# Mutating a nanobody against a polymerase beta nucleotidyltransferase domain-containing protein

The target is a polymerase beta nucleotidyltransferase domain-containing protein from the Terrabacteria group.

Target sequence: MAVERTQLDDLVGKAVRLLRERIRVDAVFLFGSQVTGETHEHSDLDIAIFSREADQLGLIGRMKLGARLQQACGDIIEPHFFPAWALEDPPRGSLAEHVIKTGRRMA

Starting nanobody, numbered sequentially along the chain: EVQLVESGGGVVQPGGSLRLSCVASRISVSSYNMAWYRQTPGNQRDWLATIFTDGGSNYADSVKGRFTVSRDNAKNTVYLQMNSLRPEDTALYYCRDLFYEYWGQGTLVTVSS

This is the structural model for those sequences.
Amino acid sequence: MAVERTQLDDLVGKAVRLLRERIRVDAVFLFGSQVTGETHEHSDLDIAIFSREADQLGLIGRMKLGARLQQACGDIIEPHFFPAWALEDPPRGSLAEHVIKTGRRMA
Amino acid sequence: EVQLVESGGGVVQPGGSLRLSCVASRISVSSYNMAWYRQTPGNQRDWLATIFTDGGSNYADSVKGRFTVSRDNAKNTVYLQMNSLRPEDTALYYCRDLFYEYWGQGTLVTVSS
């Protein structure tokens, strides 16, 4: 039950709109199995959110915002937060670097 | 507990202006993203504008260019300046802190001839 590309774009678009109402958004990428084509019946939709506010949000703020994204867009959404500086200078070998190299930029 | 108190609503003619205030207690408006919403009867609250901790702002398309959000840290107050008001702007206006997610009780704006 892989999500179709058009439905993916709509769902991520809704998530980006909700994010922008609440925080600064520097970039959003889709990554993981939905991008690599390794989808299966229960594949999540991994989204990477790069924000200058990521550190200010803290663990609790990121968890709350993630829950609101899932409430609005569905539990299939798996949000991952990164600092904005990682867009230009991702640590070598980091998940941020992998996301930037292999993911699909959605915003 | 956190309290947000909106004021400045009233009756105004189309094309007029109002400035809404939201006075906060037990939180600093400079420490959290703060937002304005509005609600008409029978509808969900619609997002209008957010002021970010860095001083930047973002607006819904329906109010961009007409409404301006700002804050005064010394007064612990967030403002919504509403210009070029239209009958469809008639609503109950709420402020909200976006971290703890408290709501104010709202202030009524009526735009009518």
């Amino acid at each position: 039950m892989a999500v179709e590309r058009t439905q993916l774009d709509d769902l991520v678009g809704k998530a980006v709109r909700l994010l922008r109402e609440r925080i600064r958004v520097d970039a959003v990428f889709l990554f993981g199995s939905q991008v690599t084509g390794e989808t299966h019946e229960h594949s999540d939709l991994d989204i990477a959110i790069f924000s200058r506010e990521a550190d200010q949000l803290g663990l609790i703020g990121r968890m709350k915002l993630g829950a609101r994204l899932q409430q609005a867009c569905g539990d299939i959404i798996e949000p991952h937060f990164f600092p904005a500086w990682a867009l230009e200078d991702p640590p070598r070998g980091s998940l941020a670097e992998h996301v930037i190299k292999t993911g699909r930029r959605m915003a | 507990e956190v309290q947000l108190v909106e004021s400045g609503g009233g009756v105004v003619q189309p094309g007029g202006s109002l400035r809404l205030s939201c006075v906060a207690s037990r939180i600093s408006v400079s420490s959290y993203n703060m937002a304005w919403y509005r609600q008409t009867p029978g509808n969900q609250r619609d997002w209008l504008a957010t002021i970010f901790t860095d001083g930047g702002s973002n607006y819904a398309d329906s109010v961009k260019g007409r409404f301006t959000v700002s804050r005064d840290n010394a007064k612990n107050t967030v403002y919504l300046q509403m210009n070029s008001l239209r009958p469809e702007d008639t609503a109950l206006y709420y402020c909200r802190d976006l971290f703890y997610e408290y709501w104010g009780q709202g202030t009524l704006v009526t735009v009518s001839s």

Nothing here has been measured: every structure and every effect on binding comes from a computer prediction.

## F52→E + N58→D

Applied to this binder, F52→E + N58→D is predicted to be highly detrimental to binding. In the parent sequence, F52 of CDR2 rests against target I23 and R24, while binder N58 hydrogen-bonds to the backbone of target R20. The candidate cannot be placed reliably on the target, perhaps because carboxylates supply neither a ring's flat surface nor an amide's hydrogen-bond donor.

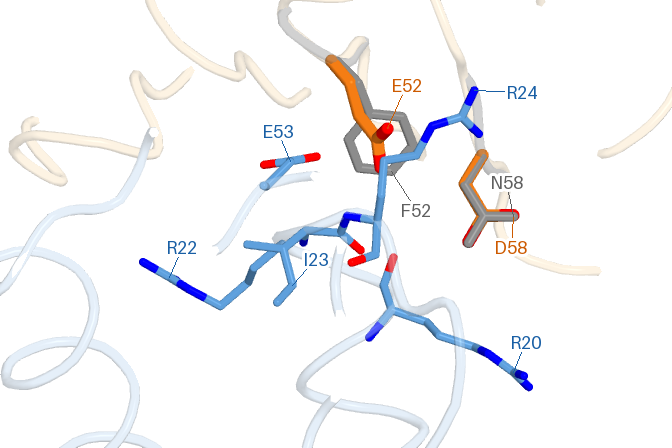
F52→E + N58→D overlaid on the parent pose, with old side chains in gray, new ones in orange and target residues, including R20, I23 and R24, in blue. Only one of the repeated predictions is pictured each time, with dashes for its possible hydrogen bonds; the text counts only contacts that most of the models share.

## N33→S + D54→K

After N33→S + D54→K, predicted binding is sharply reduced. Binder N33, in CDR1, originally hydrogen-bonds to target E53 and the R22 backbone, and binder D54, in CDR2, forms a salt bridge with target R24. No dependable complex emerges for the candidate. Serine may be too short to reach both partners, and lysine would bring a positive charge toward an arginine.

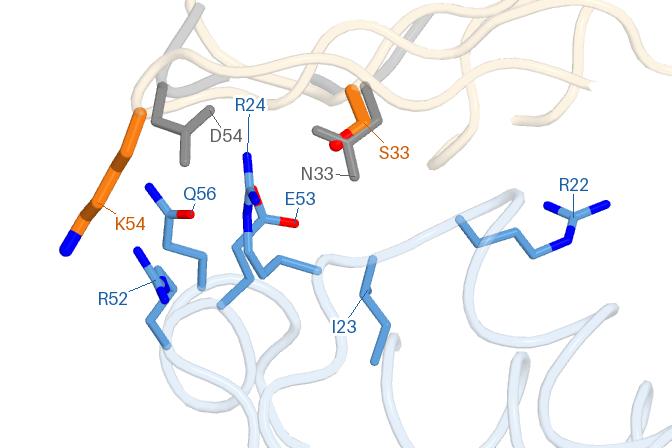
N33→S + D54→K, with target R22, R24, R52 and E53.

## N33→E + F52→L + D54→L + Y100→F

Computed affinity after N33→E + F52→L + D54→L + Y100→F stands far below that of the parent sequence. The binding geometry becomes uncertain. Glutamate at 33 could repel target E53, while the leucines remove the ring and the charge that meet target R24. Binder Y100, in CDR3, only grazes target K64, so its mutation may matter less.

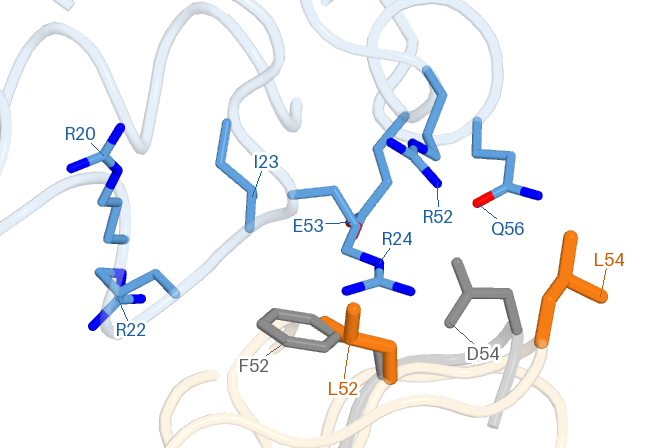
F52→L + D54→L overlaid on the parent pose, with target I23, R24 and R52.

## F52→W + D54→T + R96→Q + Y100→M

In the F52→W + D54→T + R96→Q + Y100→M candidate, the modelled interaction is greatly weakened. Binder R96, in CDR3, lies near target R22 and R68, so neutralizing it could ease repulsion. However, the candidate also gives up the acid facing target R24, enlarges the ring at 52 and replaces the peripheral Y100. With no clear docking arrangement, these effects cannot be separated.

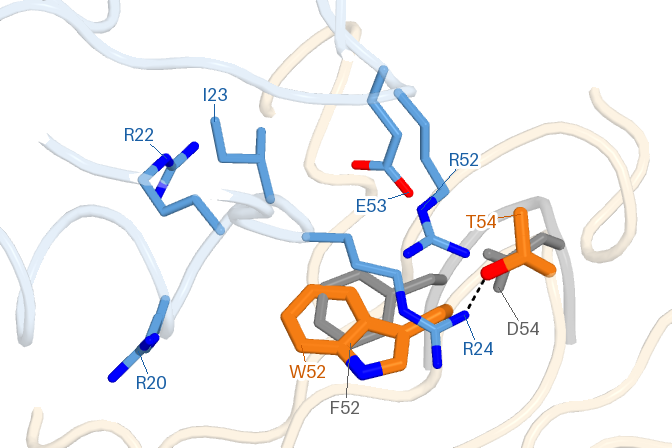
F52→W + D54→T, with target I23, R24 and R52.

## F52→A + D54→E

If the binder undergoes F52→A + D54→E, its complex is expected to form much less readily. Glutamate keeps the charge that pairs with target R24, on a longer arm, whereas alanine removes most of the surface meeting target I23 and R24. The missing ring is a plausible cause, but the modelled complex is too uncertain to confirm it.

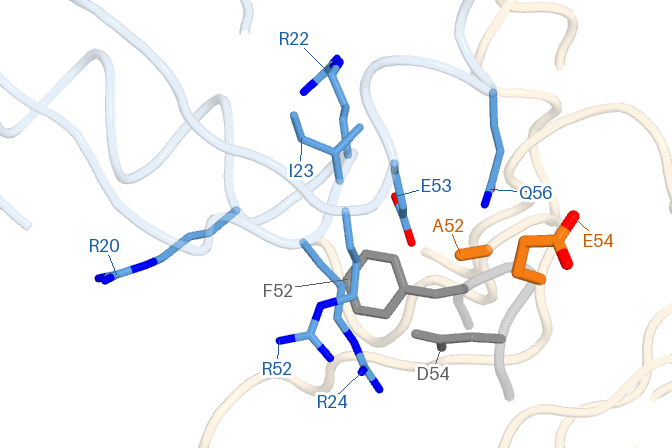
F52→A + D54→E, with target I23, R24 and R52.

## T53→S + L98→T

The pair T53→S + L98→T is predicted to be detrimental to binding. Position 53 of CDR2 skims target Q56 with either side chain. In CDR3, T98 lies against target R22 and hydrogen-bonds to it, much as L98 does. Elsewhere, binder Y37 gains a hydrogen bond to target E21, while binder F99 trades its backbone hydrogen bond to target K64 for contact with G61. These mixed changes do not clearly explain the decline.

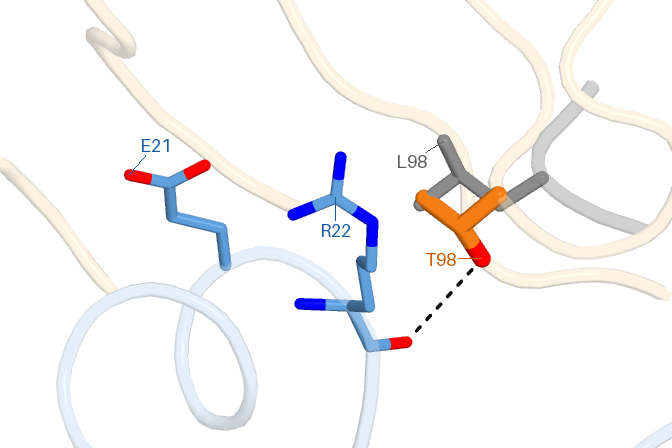
L98→T, with target E21 and R22.

## D54→N + G56→D

Following D54→N + G56→D, computed binding is greatly reduced. Asparagine lacks the charge for a salt bridge with target R24. A new aspartate at CDR2 position 56, where glycine only brushes that arginine, apparently fails to compensate, and the candidate finds no convincing fit. Replacing glycine may also strain the loop.

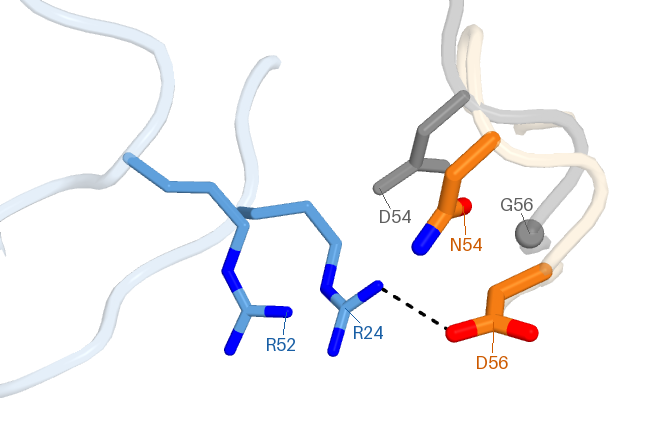
D54→N + G56→D, with target R24 and R52.

## D54→L + F99→I

Predicted affinity after D54→L + F99→I falls far below that of the parent sequence. Leucine cannot pair electrostatically with target R24. Binder F99, in CDR3, bonds to target K64 through its own backbone, which isoleucine could also do, although a branched side chain might reshape the loop. The candidate's contacts cannot be read with confidence.

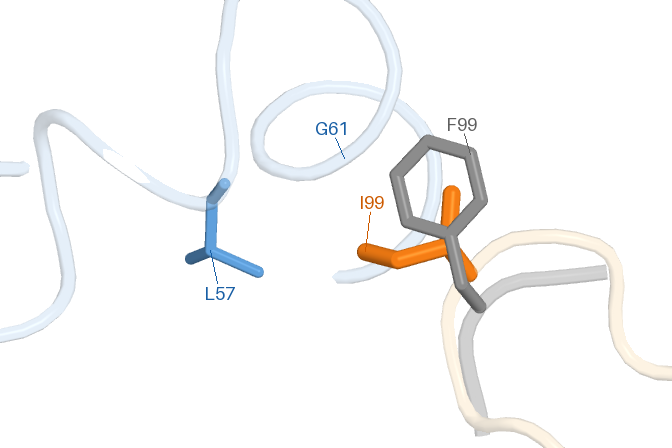
F99→I, with target L57 and G61.

## F52→L + E101→S

With F52→L + E101→S, the modelled interaction is severely weakened. Binder E101, in CDR3, originally forms salt bridges with target R22 and R68, which serine cannot replace. Losing these along with the ring beside target I23 and R24 probably loosens two anchors at once, and no well-defined complex remains.

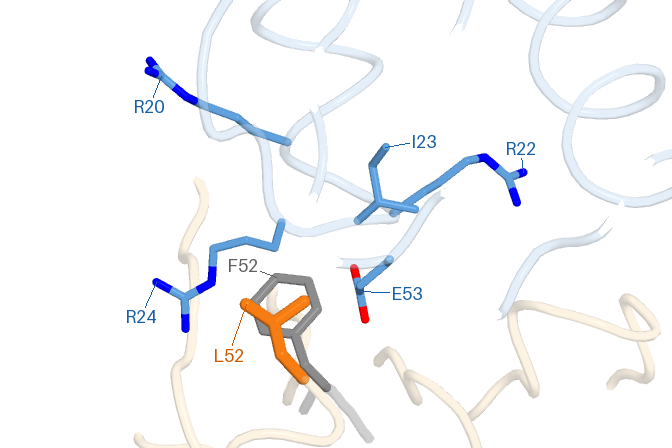
F52→L, with target R20, I23 and R24.

## F52→W + T53→E + L98→Y + E101→S

Given F52→W + T53→E + L98→Y + E101→S, the complex is expected to form far less readily. The acid serving target R22 and R68 is removed again, bulkier rings must fit beside target R22, I23 and R24, and a new charge arrives near target Q56. Any of these could contribute, since the binder's placement is unresolved.

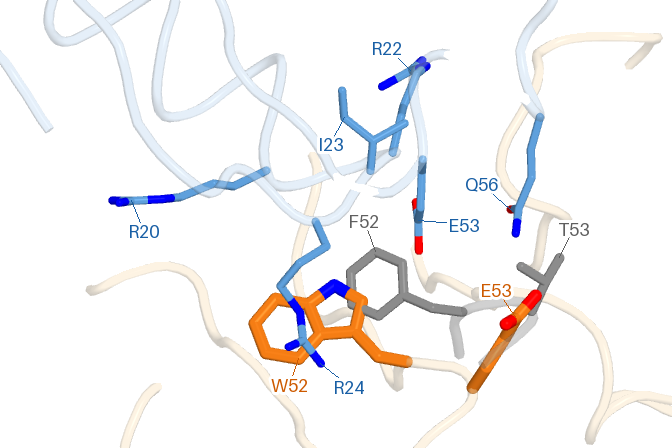
F52→W + T53→E, with target I23, R24 and Q56.

## F52→W + L98→N

Applied to this binder, F52→W + L98→N is predicted to be strongly detrimental. W52 still covers target I23 and R24, and N98 sits against target R22 and bonds to its backbone. However, the hydrogen bonds from binder N58 to target R20 and from binder F99 to target K64 disappear. Mutated residues can thus keep their own partners while contacts elsewhere suffer.

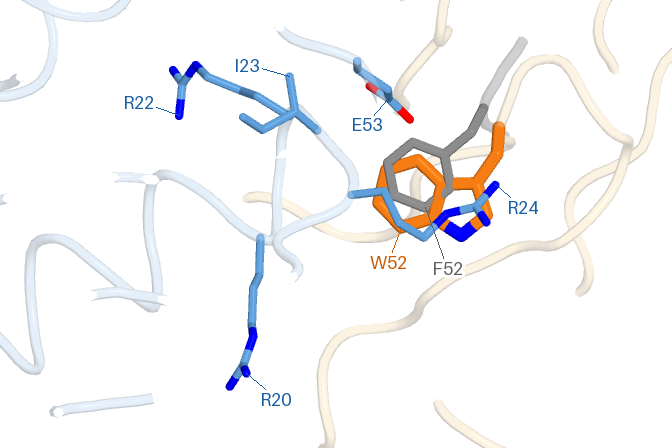
F52→W, with target R20, I23 and R24.

## D54→R + R96→P

After D54→R + R96→P, predicted binding is reduced. Neither new residue keeps a lasting contact, so both the salt bridge to target R24 and the positive charge near target R22 and R68 vanish. Binder Y37 and the G55 backbone gain hydrogen bonds to target E21 and R24, respectively. These gains seem insufficient to offset the lost bridge or any strain from proline.

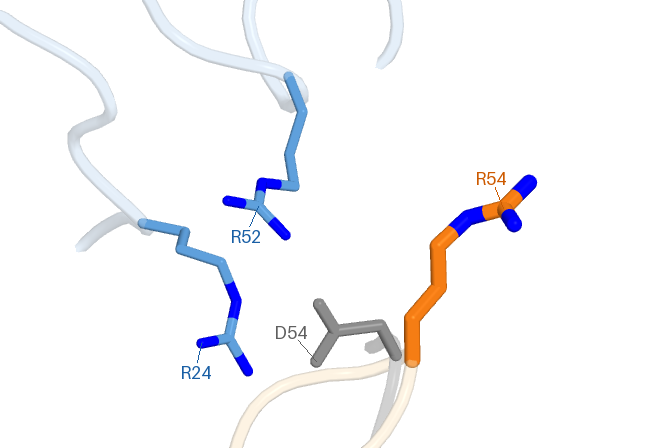
D54→R, with target R24 and R52.

## D54→N + E101→D

Computed affinity after D54→N + E101→D stands below that of the parent sequence, which is still the starting nanobody. D101 retains the salt bridges to target R22 and R68. N54 makes only glancing contact with target R24, although the binder's G55 backbone now bonds to that arginine. The missing charge at 54 is therefore the likelier cause.

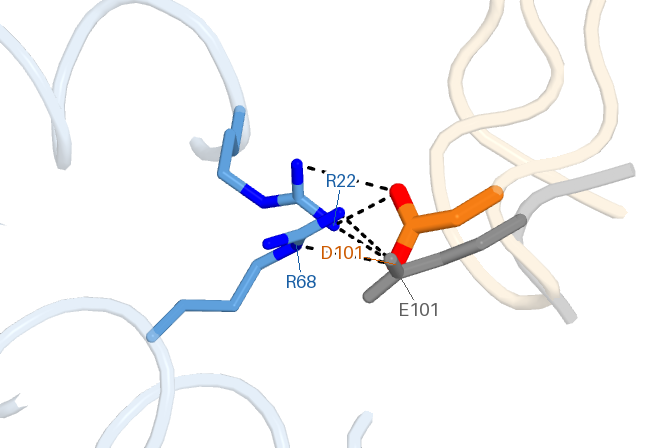
E101→D, with target R22 and R68.

## Y59→H + F99→Y

In the Y59→H + F99→Y candidate, the modelled interaction is strengthened. Position 59 of CDR2, previously without a stable partner, now bonds through its backbone to target R20. In the binder's framework, W47 adds contact with R20, and Y37 touches and hydrogen-bonds to target E21.

Meanwhile, binder position 99 loses its bond to target K64, and binder N33 releases target R22 and E53. The gains around R20 and E21 appear to outweigh these losses. Both mutations enter the parent sequence.

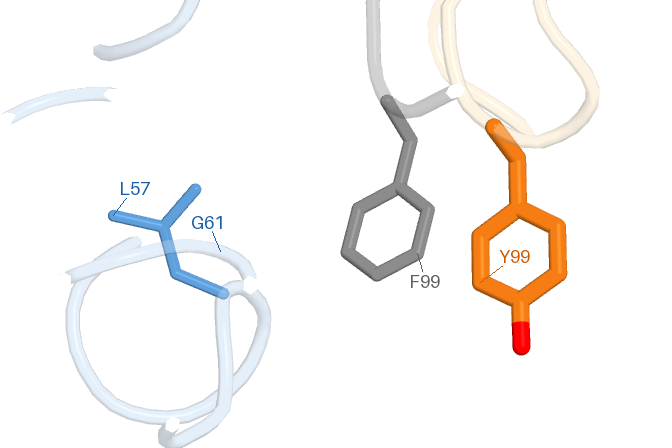
F99→Y, with target L57 and G61.

## S28→T + Y32→S + L98→Q + Y99→F

If the binder undergoes S28→T + Y32→S + L98→Q + Y99→F, its complex is expected to form more readily. The binder shifts, and the restored F99 nestles among target I23, E53, Q56 and L57, where Y99 had no persistent partner. Q98 stays against target R22 but now bonds to the E21 backbone, a role that suits glutamine's long, polar-tipped side chain.

Binder N33 recovers its hydrogen bonds and E101 meets target K64, while the recently gained Y37 and W47 contacts lapse. CDR1 positions 28 and 32 remain off the interface, so any effect of theirs is probably indirect. All four mutations are carried forward, with no single one isolated.

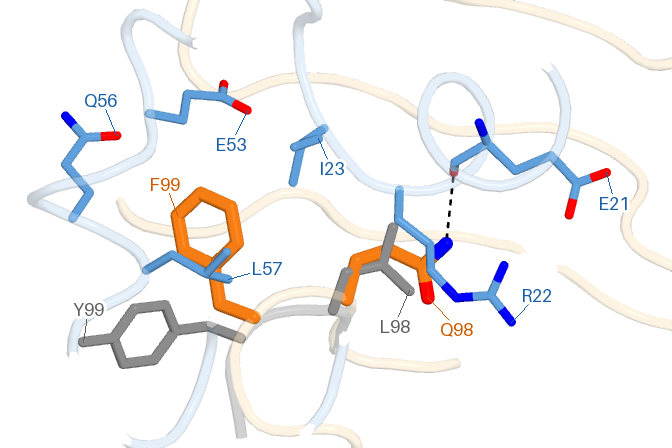
L98→Q + Y99→F, with the old binder overlaid on the new pose beside target E21, R22, I23, E53, Q56 and L57.

## F52→Y + Y100→D

The pair F52→Y + Y100→D is predicted to be beneficial for binding. Tyrosine preserves the ring contact with target I23 and R24 and adds a hydrogen bond to the R20 backbone, presumably through its hydroxyl. D100 gives up Y100's faint contact with target Q56 and K64, though its charge may suit this basic surface.

Binder D54 and E101 gain salt bridges to target R52 and K64, respectively, and binder N58 bonds to the target R20 backbone. Binder R96 no longer crowds target R68, while binder F99 loses target L57. This candidate becomes the parent sequence.

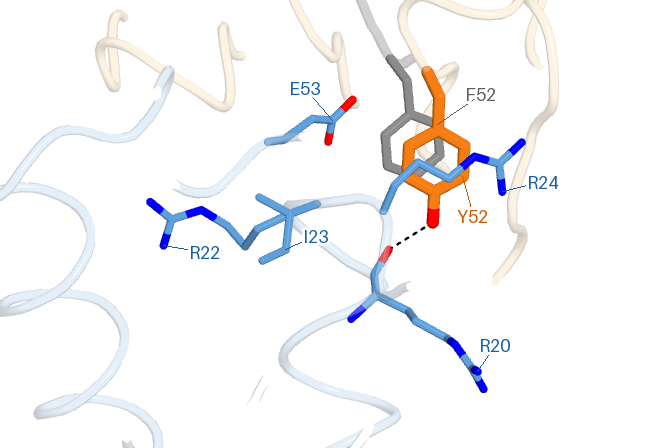
F52→Y, with target R20, I23 and R24.

## N58→Q + F99→T

Following N58→Q + F99→T, computed binding is much reduced. The longer Q58 loses the hydrogen bond to the target R20 backbone, and T99 seems too small to reach target E53 and Q56. The binder also loses its salt bridge to target K64, and its R96 approaches target R68 again. New contacts from binder Y37 and T50 to target E21 apparently cannot make up the difference.

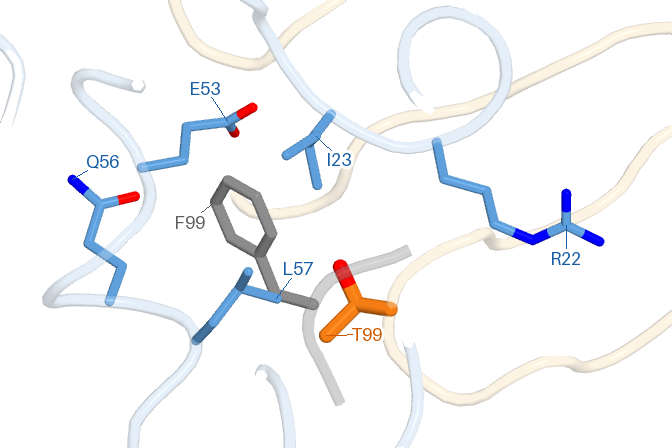
F99→T, with target I23, E53, Q56 and L57.

## N33→V + Y52→L

Predicted affinity after N33→V + Y52→L stands far below that of the parent sequence. Valine's side chain cannot hydrogen-bond to target R22 or E53. Leucine lacks both the ring that covers target I23 and R24 and a hydroxyl to reach R20. These losses may explain why no trustworthy complex is obtained, and neither mutation is kept.

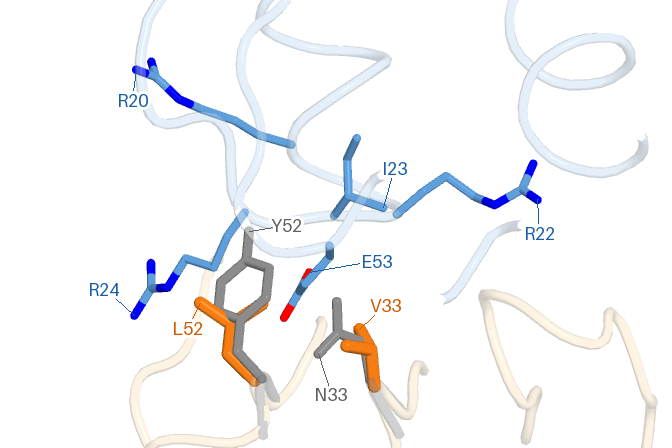
N33→V + Y52→L overlaid on the parent pose, with target R20, R22, I23, R24 and E53.

## The resulting nanobody

The best design carries S28→T + Y32→S + F52→Y + Y59→H + L98→Q + Y100→D, with position 99 back at phenylalanine. It is predicted to bind far better than the starting nanobody, and its interface is modelled with confidence.

Final sequence: EVQLVESGGGVVQPGGSLRLSCVASRITVSSSNMAWYRQTPGNQRDWLATIYTDGGSNHADSVKGRFTVSRDNAKNTVYLQMNSLRPEDTALYYCRDQFDEYWGQGTLVTVSS

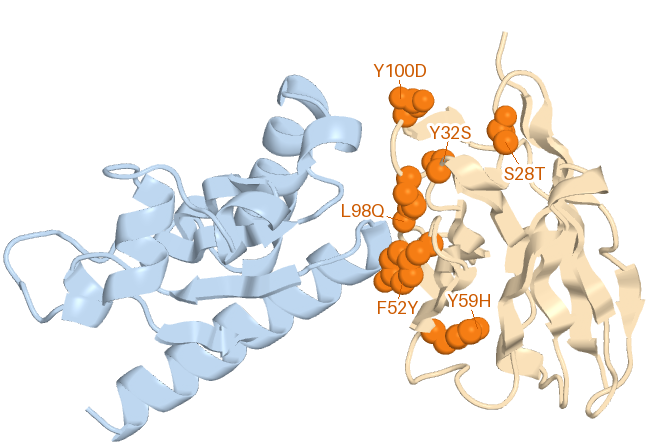
The final complex, with the target in pale blue, the binder in pale orange and side chains that differ from the start as orange spheres.

## What this target wants from a binder

The predictions favor a binder that grips the backbone of target R20 to R22 with hydrogen bonds. Binder N33, T50, Y52, N58 and Q98 supply them, with N33 also reaching target E53, while framework W47 leans on target E21.

They also favor two aromatic rings: tyrosine or phenylalanine at binder position 52, against target I23 and R24, and phenylalanine at 99, against target E53 and Q56. Acids complete the interface, with binder D54 pairing with target R24 and R52, and binder E101 with target R22 and K64.

The predictions disfavor tryptophan or a non-aromatic residue at 52, loss of the negative charge at 54 or 101, isoleucine or threonine at 99, and the replacements tried for N33 and N58. Because every candidate combines mutations, these preferences are inferences from the contacts and recurring patterns.